The surface covered by this nanobody lay across several strands and adjoining loops of a bacterial YwqK family antitoxin. It mixed exposed tryptophans and phenylalanines with positively charged arginine and lysine side chains. All structures here were computed rather than measured, as was every verdict on whether a swap strengthened, weakened or maintained binding.

Target sequence: MNEELVVDGERVDRYANGTVKAVGHVRDGQLDGAWRWYRIDGSLMRTGQFDLGVQVGQWQTFDRTGRLVKTTTFKPRPVA

Starting nanobody: QVQLVESGGGSVQAGGSLRLSCAASGYISSLEVVGWFRQAPGKEREGVAALLVFAGVTYYADSVKGRFTVSLDNAKNTVYLQMNSLKPEDTALYYCAADDDMVKEDHFSNDYAYWGQGTQVTVSA

Predicted complex (target, then binder):
């Protein structure tokens, strides 16, 4: 169990059976950059990206056979 | 199926605080976003706050920013809405909502998959 990996860097979340659930990066304590999600059977569920915690850019959802079924596009992170 | 039950509503004077709770039960392992909505008499239901469960990111309507805070207790499967500095305009029936897909263009749309029955909040002058 990698619960101690709450710091910046690569993060891997897993289902109880050990298979990968989500993988991506953390920066400044927030999700950042490209992220991928998988179903418990190992099939790719979703790709997307964050800009320091904010959903940005194109997000794609796939069915269990690998077919793209949804695309959602988010605006860039607002400039402070 | 997922069931949501709100509690914590009541009457309070302007300037007061209340904390609403939303207990989730059923098959909740896939819930990815939780939202709080409200409906005042004669008005359409509007989004108040949302929490993206995976990312921990929160969104608030402009009318409540700085006064309301949404949070989640994963161990209890309970979402909270802390409401401070309440105004008479906050009087409404407050609903908890949840969805299994956090990829929403508008987190305050009424297209959430699961809804509670609401808890009344009344703020008197």
């Amino acid at each position: 169990m990698n619960e101690e990996l709450v710091v910046d860097g690569e993060r891997v979340d897993r289902y109880a059976n050990g298979t990968v659930k989500a993988v991506g990066h953390v920066r400044d304590g927030q999700l950042d950059g490209a992220w991928r999600w998988y179903r418990i059977d190992g099939s790719l569920m979703r790709t997307g990206q964050f800009d320091l915690g904010v959903q940005v850019g194109q997000w794609q959802t796939f069915d269990r056979t690998g077919r793209l079924v949804k695309t959602t596009t988010f605006k860039p992170r607002p400039v402070a | 199926q997922v069931q949501l039950v709100e509690s914590g509503g009541g009457s309070v004077q302007a300037g007061g605080s209340l904390r609403l709770s939303c207990a989730a039960s059923g098959y909740i392992s896939s819930l990815e976003v939780v939202g709080w909505f409200r409906q005042a008499p004669g008005k359409e239901r509007e989004g108040v706050a949302a929490l993206l469960v995976f990312a921990g990111v929160t969104y608030y309507a402009d009318s409540v920013k700085g006064r309301f805070t949404v949070s989640l207790d994963n161990a209890k499967n309970t979402v909270y809405l802390q409401m401070n500095s309440l105004k008479p305009e906050d009087t409404a029936l407050y609903y908890c909502a949840a969805d299994d897909d956090m990829v929403k263009e508008d987190h305050f749309s009424n297209d959430y998959a699961y809804w509670g029955q609401g808890t009344q909040v009344t703020v008197s002058a």

The starting nanobody was the first baseline. Each step swapped binder residues in the current baseline, which was replaced only by a variant predicted to do better.

Step 1 made Glu32Asp in CDR1, where the glutamate formed a salt bridge with target Arg46. The swap was predicted to be tolerated, with no clear gain, and was not kept. Aspartate made the same bridge, suggesting that either acid could reach the arginine.

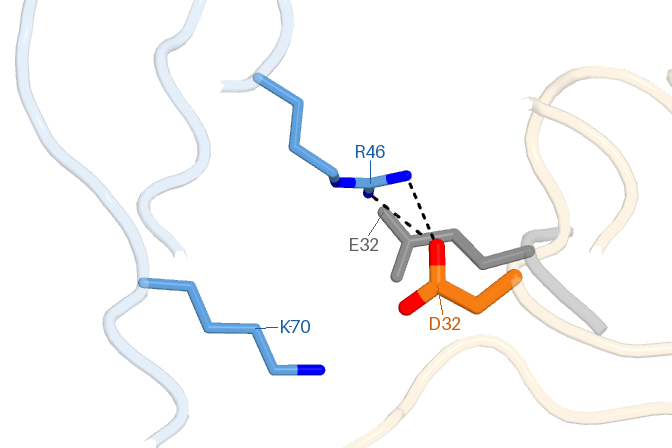
Glu32Asp near target Arg46 and Lys70, with the old side chain gray, the new one orange and target residues blue. The close-ups each come from a single predicted structure, whose polar contacts are dashed; some don't hold up in repeat predictions, and the text doesn't count them.

Step 2 paired Phe54Val with Asp101Ser. Phe54, in CDR2, rested against target Ala22, Leu31, Trp35 and Trp37, while Asp101, in CDR3, formed salt bridges with target Arg46 and Lys70. Predicted affinity was lower. No reliable pose emerged, but losing either the ring or the charge could have been responsible.

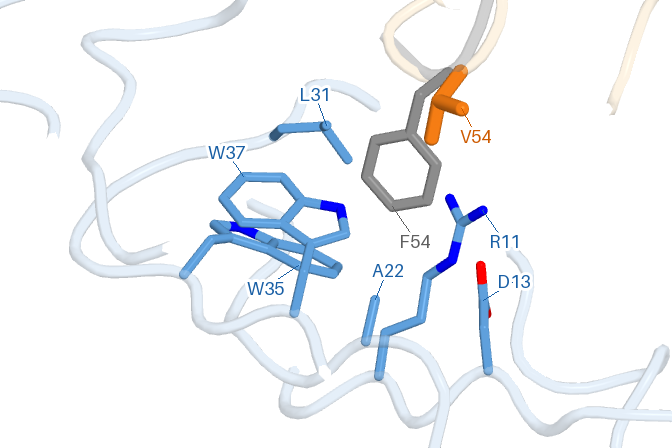
Phe54Val laid onto the baseline pose, near target Ala22, Leu31, Trp35 and Trp37.

Step 3 combined Phe54Leu, at the same hydrophobic patch, with Leu52Asn, where the leucine touched target Gln55. The predicted loss was large, and the binder could not be placed with confidence. Both swaps reduced the nonpolar surface of CDR2, which probably weakened its packing.

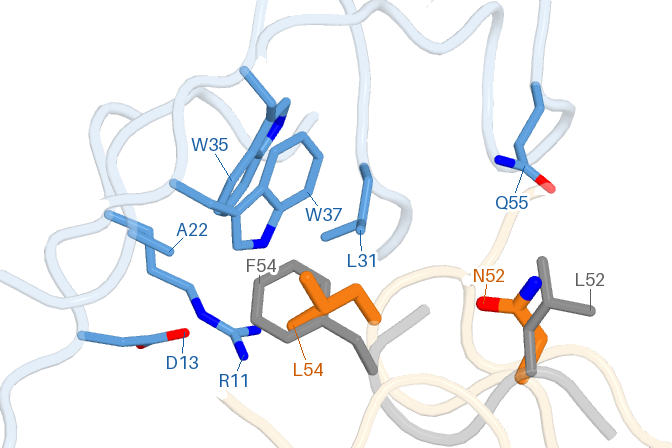
Phe54Leu and Leu52Asn near target Leu31, Trp35, Trp37 and Gln55.

Step 4 made Glu32Trp at the salt bridge and Met102Arg, where the methionine lay against target Trp37, Arg46 and Trp59. The pair was expected to hurt binding. The new contacts were uncertain, though removing an acid and adding a positive charge near target Arg46 plausibly worked against it.

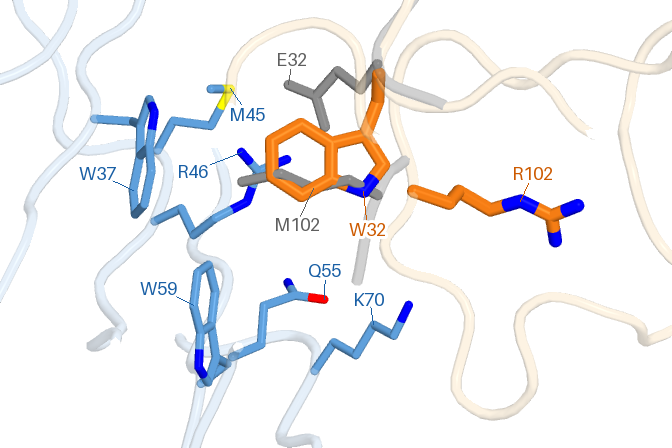
Met102Arg and Glu32Trp on the baseline pose, near target Trp37, Arg46 and Trp59.

Step 5 tried Ala55Thr and Val103Ala. Ala55 touched target Leu31 and Phe50; Val103 met target Arg46, Trp59, Thr72 and Phe74, and its backbone hydrogen-bonded to target Lys70. Together the swaps were predicted to impair binding. Without a dependable pose, crowding at position 55 and lost packing at 103 both remained possible.

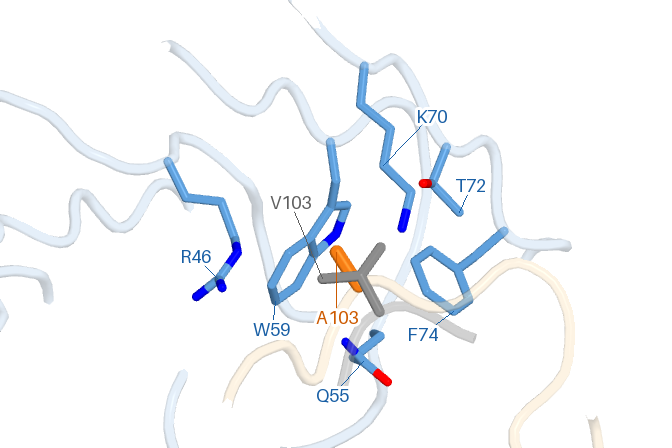
Val103Ala among target Arg46, Trp59, Lys70, Thr72 and Phe74.

Step 6 changed four nonpolar contact residues through Phe54Met, Ala55Tyr, Val57Gln and Met102Val. Of these, Val57 sat against target Gly53. The result was a predicted loss, with no clear pose and no way to single out one swap.

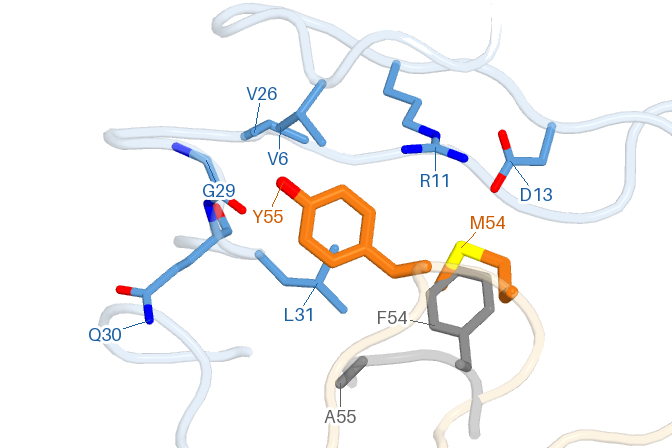
Phe54Met and Ala55Tyr near target Val6, Arg11, Val26 and Leu31.

Step 7 made Asp101Glu, at the acid bridging target Arg46 and Lys70, and Lys104Gln, at a residue grazing target Phe74. Predicted affinity was higher, and both swaps entered the baseline. Glu101 only brushed target Lys70 and Gln104 still just grazed target Phe74, but binder Glu105 gained a salt bridge with target Lys75. The benefit may have come from CDR3 settling differently.

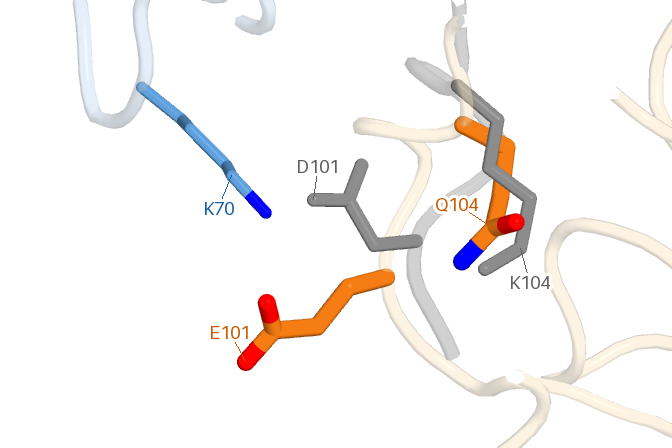
Asp101Glu and Lys104Gln with target Lys70, the old binder laid onto the new pose.

Step 8 introduced Asp99Gln, Met102Leu, Glu105Gln and Ser109Ala in CDR3. Met102 by then lay against target Arg46, Trp59, Thr72 and Phe74, Glu105 paired with target Lys75, and the other two had no lasting contact. The set was predicted to be advantageous and was carried forward.

Leu102 kept the methionine's packing partners and added backbone hydrogen bonds to target Lys70 and Thr72, while Gln105 gave up the salt bridge. Binder Leu52, Phe54 and Gln104 gained packing against target Phe50, Met45 and Phe74, respectively. A closer overall fit seemed to outweigh the lost bridge, although no single swap could be credited.

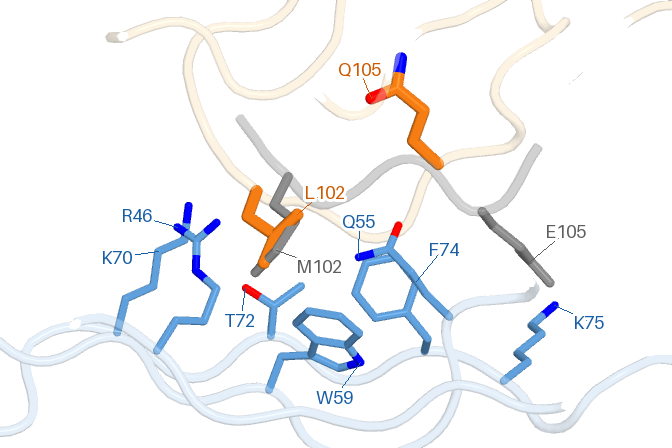
Met102Leu and Glu105Gln near target Arg46, Trp59, Lys70, Thr72, Phe74 and Lys75.

Step 9 tested Leu102Phe alone at that site on the target's strands. It was expected to hurt binding. The ring reached the same packing partners, but the backbone hydrogen bonds disappeared, as did the contact between binder Leu52 and target Phe50. The bulkier side chain probably held the loop away from the strand.

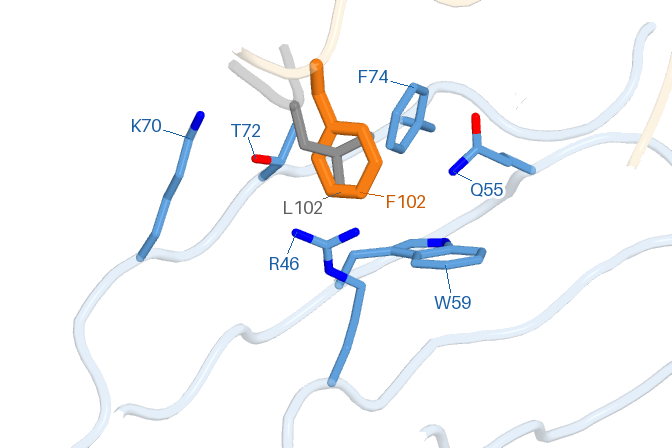
Leu102Phe among target Arg46, Trp59, Lys70, Thr72 and Phe74.

Step 10 made Phe54Ile. In this baseline, the phenylalanine nestled among target Trp37, Met45, Arg46 and Trp59. Predicted affinity was much lower, and the pose was unresolved. A branched aliphatic chain presumably could not replace a flat ring against tryptophans and an arginine.

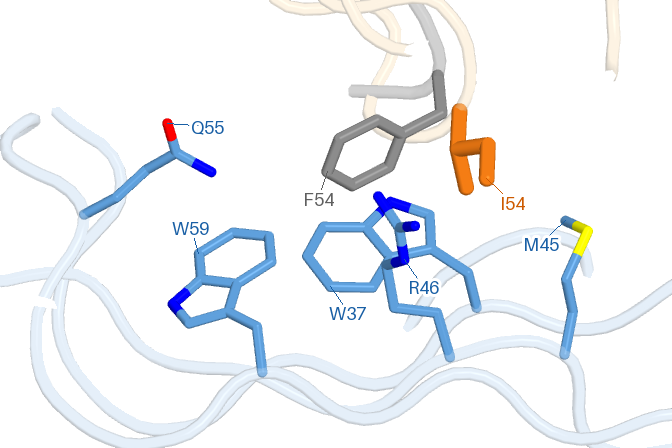
Phe54Ile beside target Trp37, Met45, Arg46 and Trp59.

Step 11 replaced the same ring through Phe54Val. This was predicted to be severely damaging and gave no trustworthy pose. As with isoleucine, hydrophobic character alone appeared insufficient.

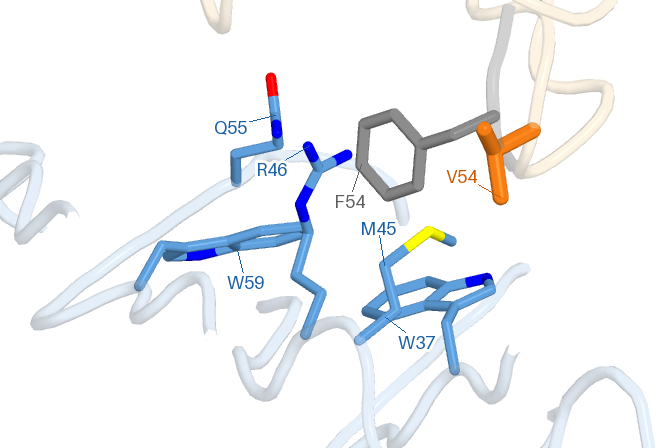
Phe54Val beside target Trp37, Met45, Arg46 and Trp59.

Step 12 combined Glu32Trp, Phe54Tyr, Val57Asp and Gln104Tyr. Besides the salt bridge and the ring, this involved Val57, by then against target Leu31 and Phe50, and Gln104, which touched target Phe74 and hydrogen-bonded to the backbone of target Lys75. A large predicted loss followed. No pose was convincing, but an acid facing nonpolar residues was one of several possible causes.

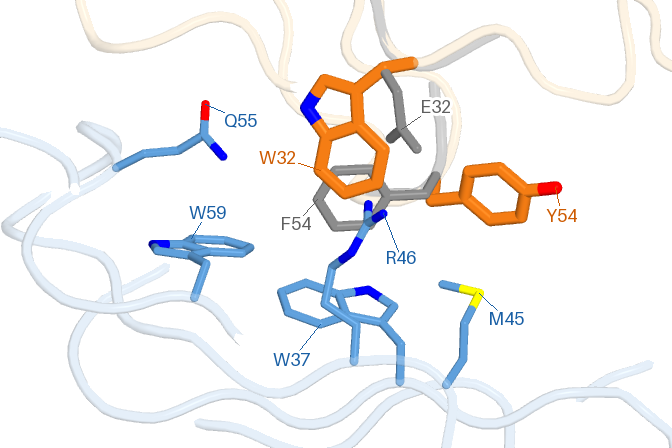
Phe54Tyr and Glu32Trp on the baseline pose, near target Trp37, Met45, Arg46 and Trp59.

Step 13 isolated Glu32Trp, replacing the partner of target Arg46. It was predicted to impair binding sharply. The binder's placement was uncertain, but the contrast with aspartate suggested that this position needed a negative charge, had little room for a large ring, or both.

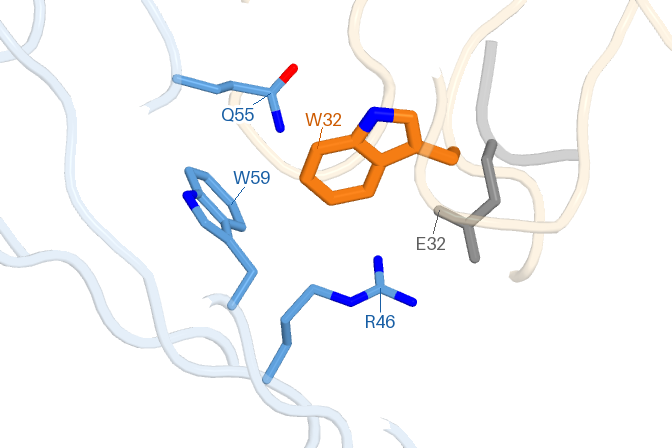
Glu32Trp near target Arg46, Gln55 and Trp59.

Step 14 joined Leu102Phe, on the target's strands, with Tyr59Asp, where the tyrosine hydrogen-bonded to the backbone of target Gly53. Predicted affinity was far lower, with no reliable pose. The drop exceeded that for Leu102Phe alone, perhaps because aspartate was too short to keep the tyrosine's bond.

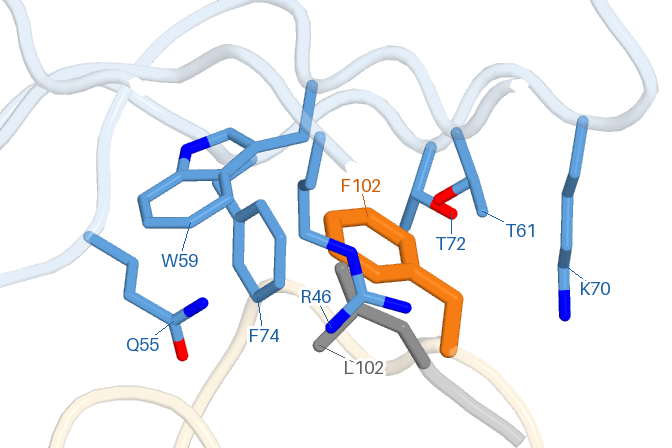
Leu102Phe on the baseline pose, near target Arg46, Trp59, Thr61, Thr72 and Phe74.

Step 15 made Leu52Arg, Phe54Tyr, Leu102Gly and Gln105Glu. Leu52 touched target Phe50 and Gln55, Phe54 and Leu102 shared target Arg46 and Trp59, and Gln105 had no persistent partner. The combination was expected to hurt greatly. Its contacts could not be established, but removing both leucines likely cost much nonpolar packing.

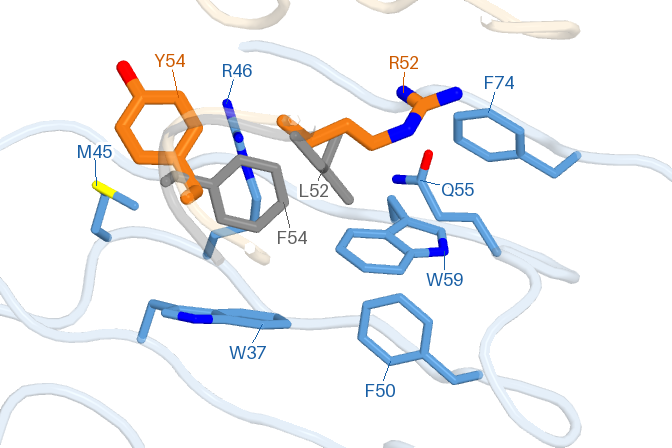
Phe54Tyr and Leu52Arg on the baseline pose, near target Trp37, Arg46, Phe50, Gln55 and Trp59.

Step 16 exchanged those same leucines for aromatics through Leu52Tyr and Leu102Phe. The predicted loss was large and the pose indeterminate. Since Leu102Phe alone had cost less, tyrosine may have added crowding near target Phe50 and Gln55.

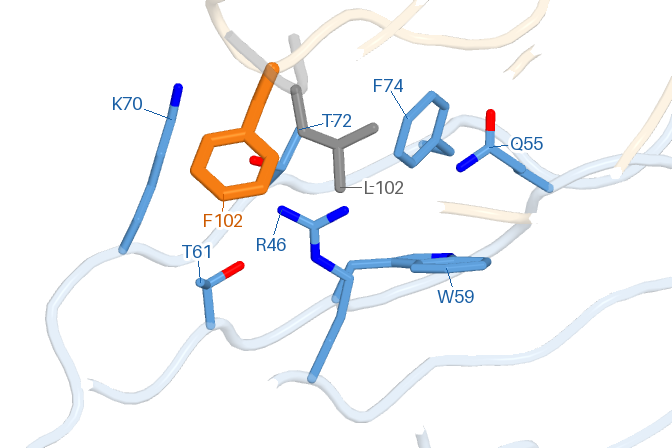
Leu102Phe on the baseline pose, beside target Arg46, Gln55, Trp59 and Phe74.

Step 17 made Asp111Gly at a CDR3 residue with no lasting hold on the target. It was predicted to improve binding and was kept. Gly111 had no stable contact either, but binder Gln105 now packed against target Val54 and Phe74 and hydrogen-bonded to the backbone of target Gln55. Meanwhile, binder Val57 left target Phe50, and Leu102 lost its backbone bond to target Lys70 and its packing against target Thr72. The effect appeared indirect, with glycine's flexibility perhaps letting the loop rearrange.

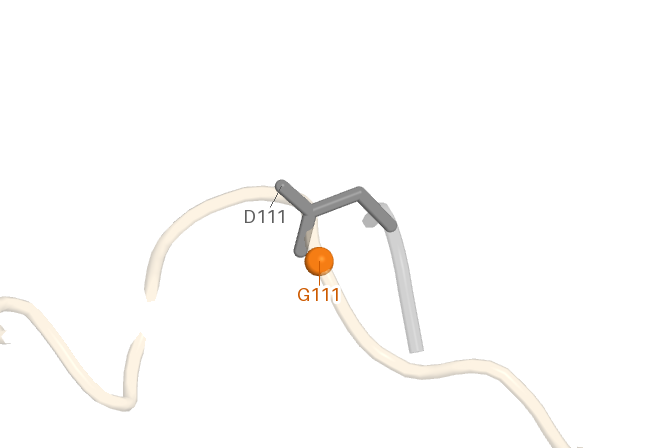
Asp111Gly, with no target residue close enough to be drawn.

The best design thus carried Asp99Gln, Asp101Glu, Met102Leu, Lys104Gln, Glu105Gln, Ser109Ala and Asp111Gly, all in CDR3. Its predicted affinity was far higher than that of the starting nanobody, and its interface was modelled with confidence.

Final sequence: QVQLVESGGGSVQAGGSLRLSCAASGYISSLEVVGWFRQAPGKEREGVAALLVFAGVTYYADSVKGRFTVSLDNAKNTVYLQMNSLKPEDTALYYCAAQDELVQQDHFANGYAYWGQGTQVTVSA

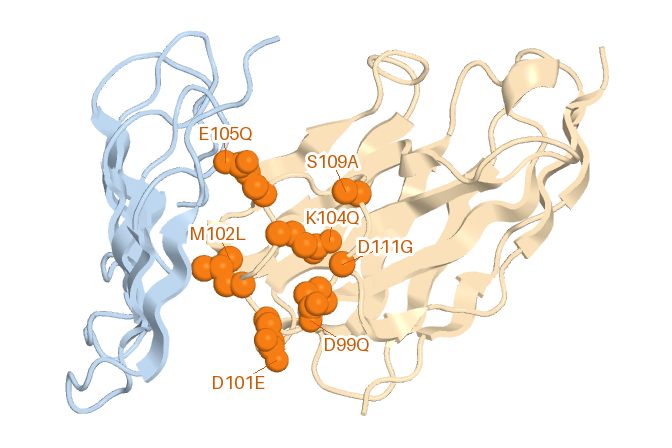
The whole final complex, with the target pale blue, the binder pale orange and side chains that differ from the start as orange spheres.

The predictions favored a binder that covered target Arg46 and Trp59 with two hydrophobic side chains: phenylalanine at position 54, also meeting target Trp37 and Met45, and leucine at 102, reaching target Phe74 while its backbone bonded to target Thr72. They favored an acid of either length at 32 for target Arg46, and the best design had another at 101 for target Lys70.

Around this core, the binder's nonpolar Leu52, Ala55 and Val57 covered target Phe50, Trp37 and Leu31, respectively. Its Tyr59, Gln105 and His107 supplied hydrogen bonds to the target's loops, and glycine was preferred over aspartate at 111, outside the contact surface. The swaps most clearly to avoid were isoleucine or valine at 54, tryptophan at 32 and phenylalanine at 102. Polar or bulky replacements at 52 and aspartate at 59 also looked unfavorable, although they were tried only alongside other swaps.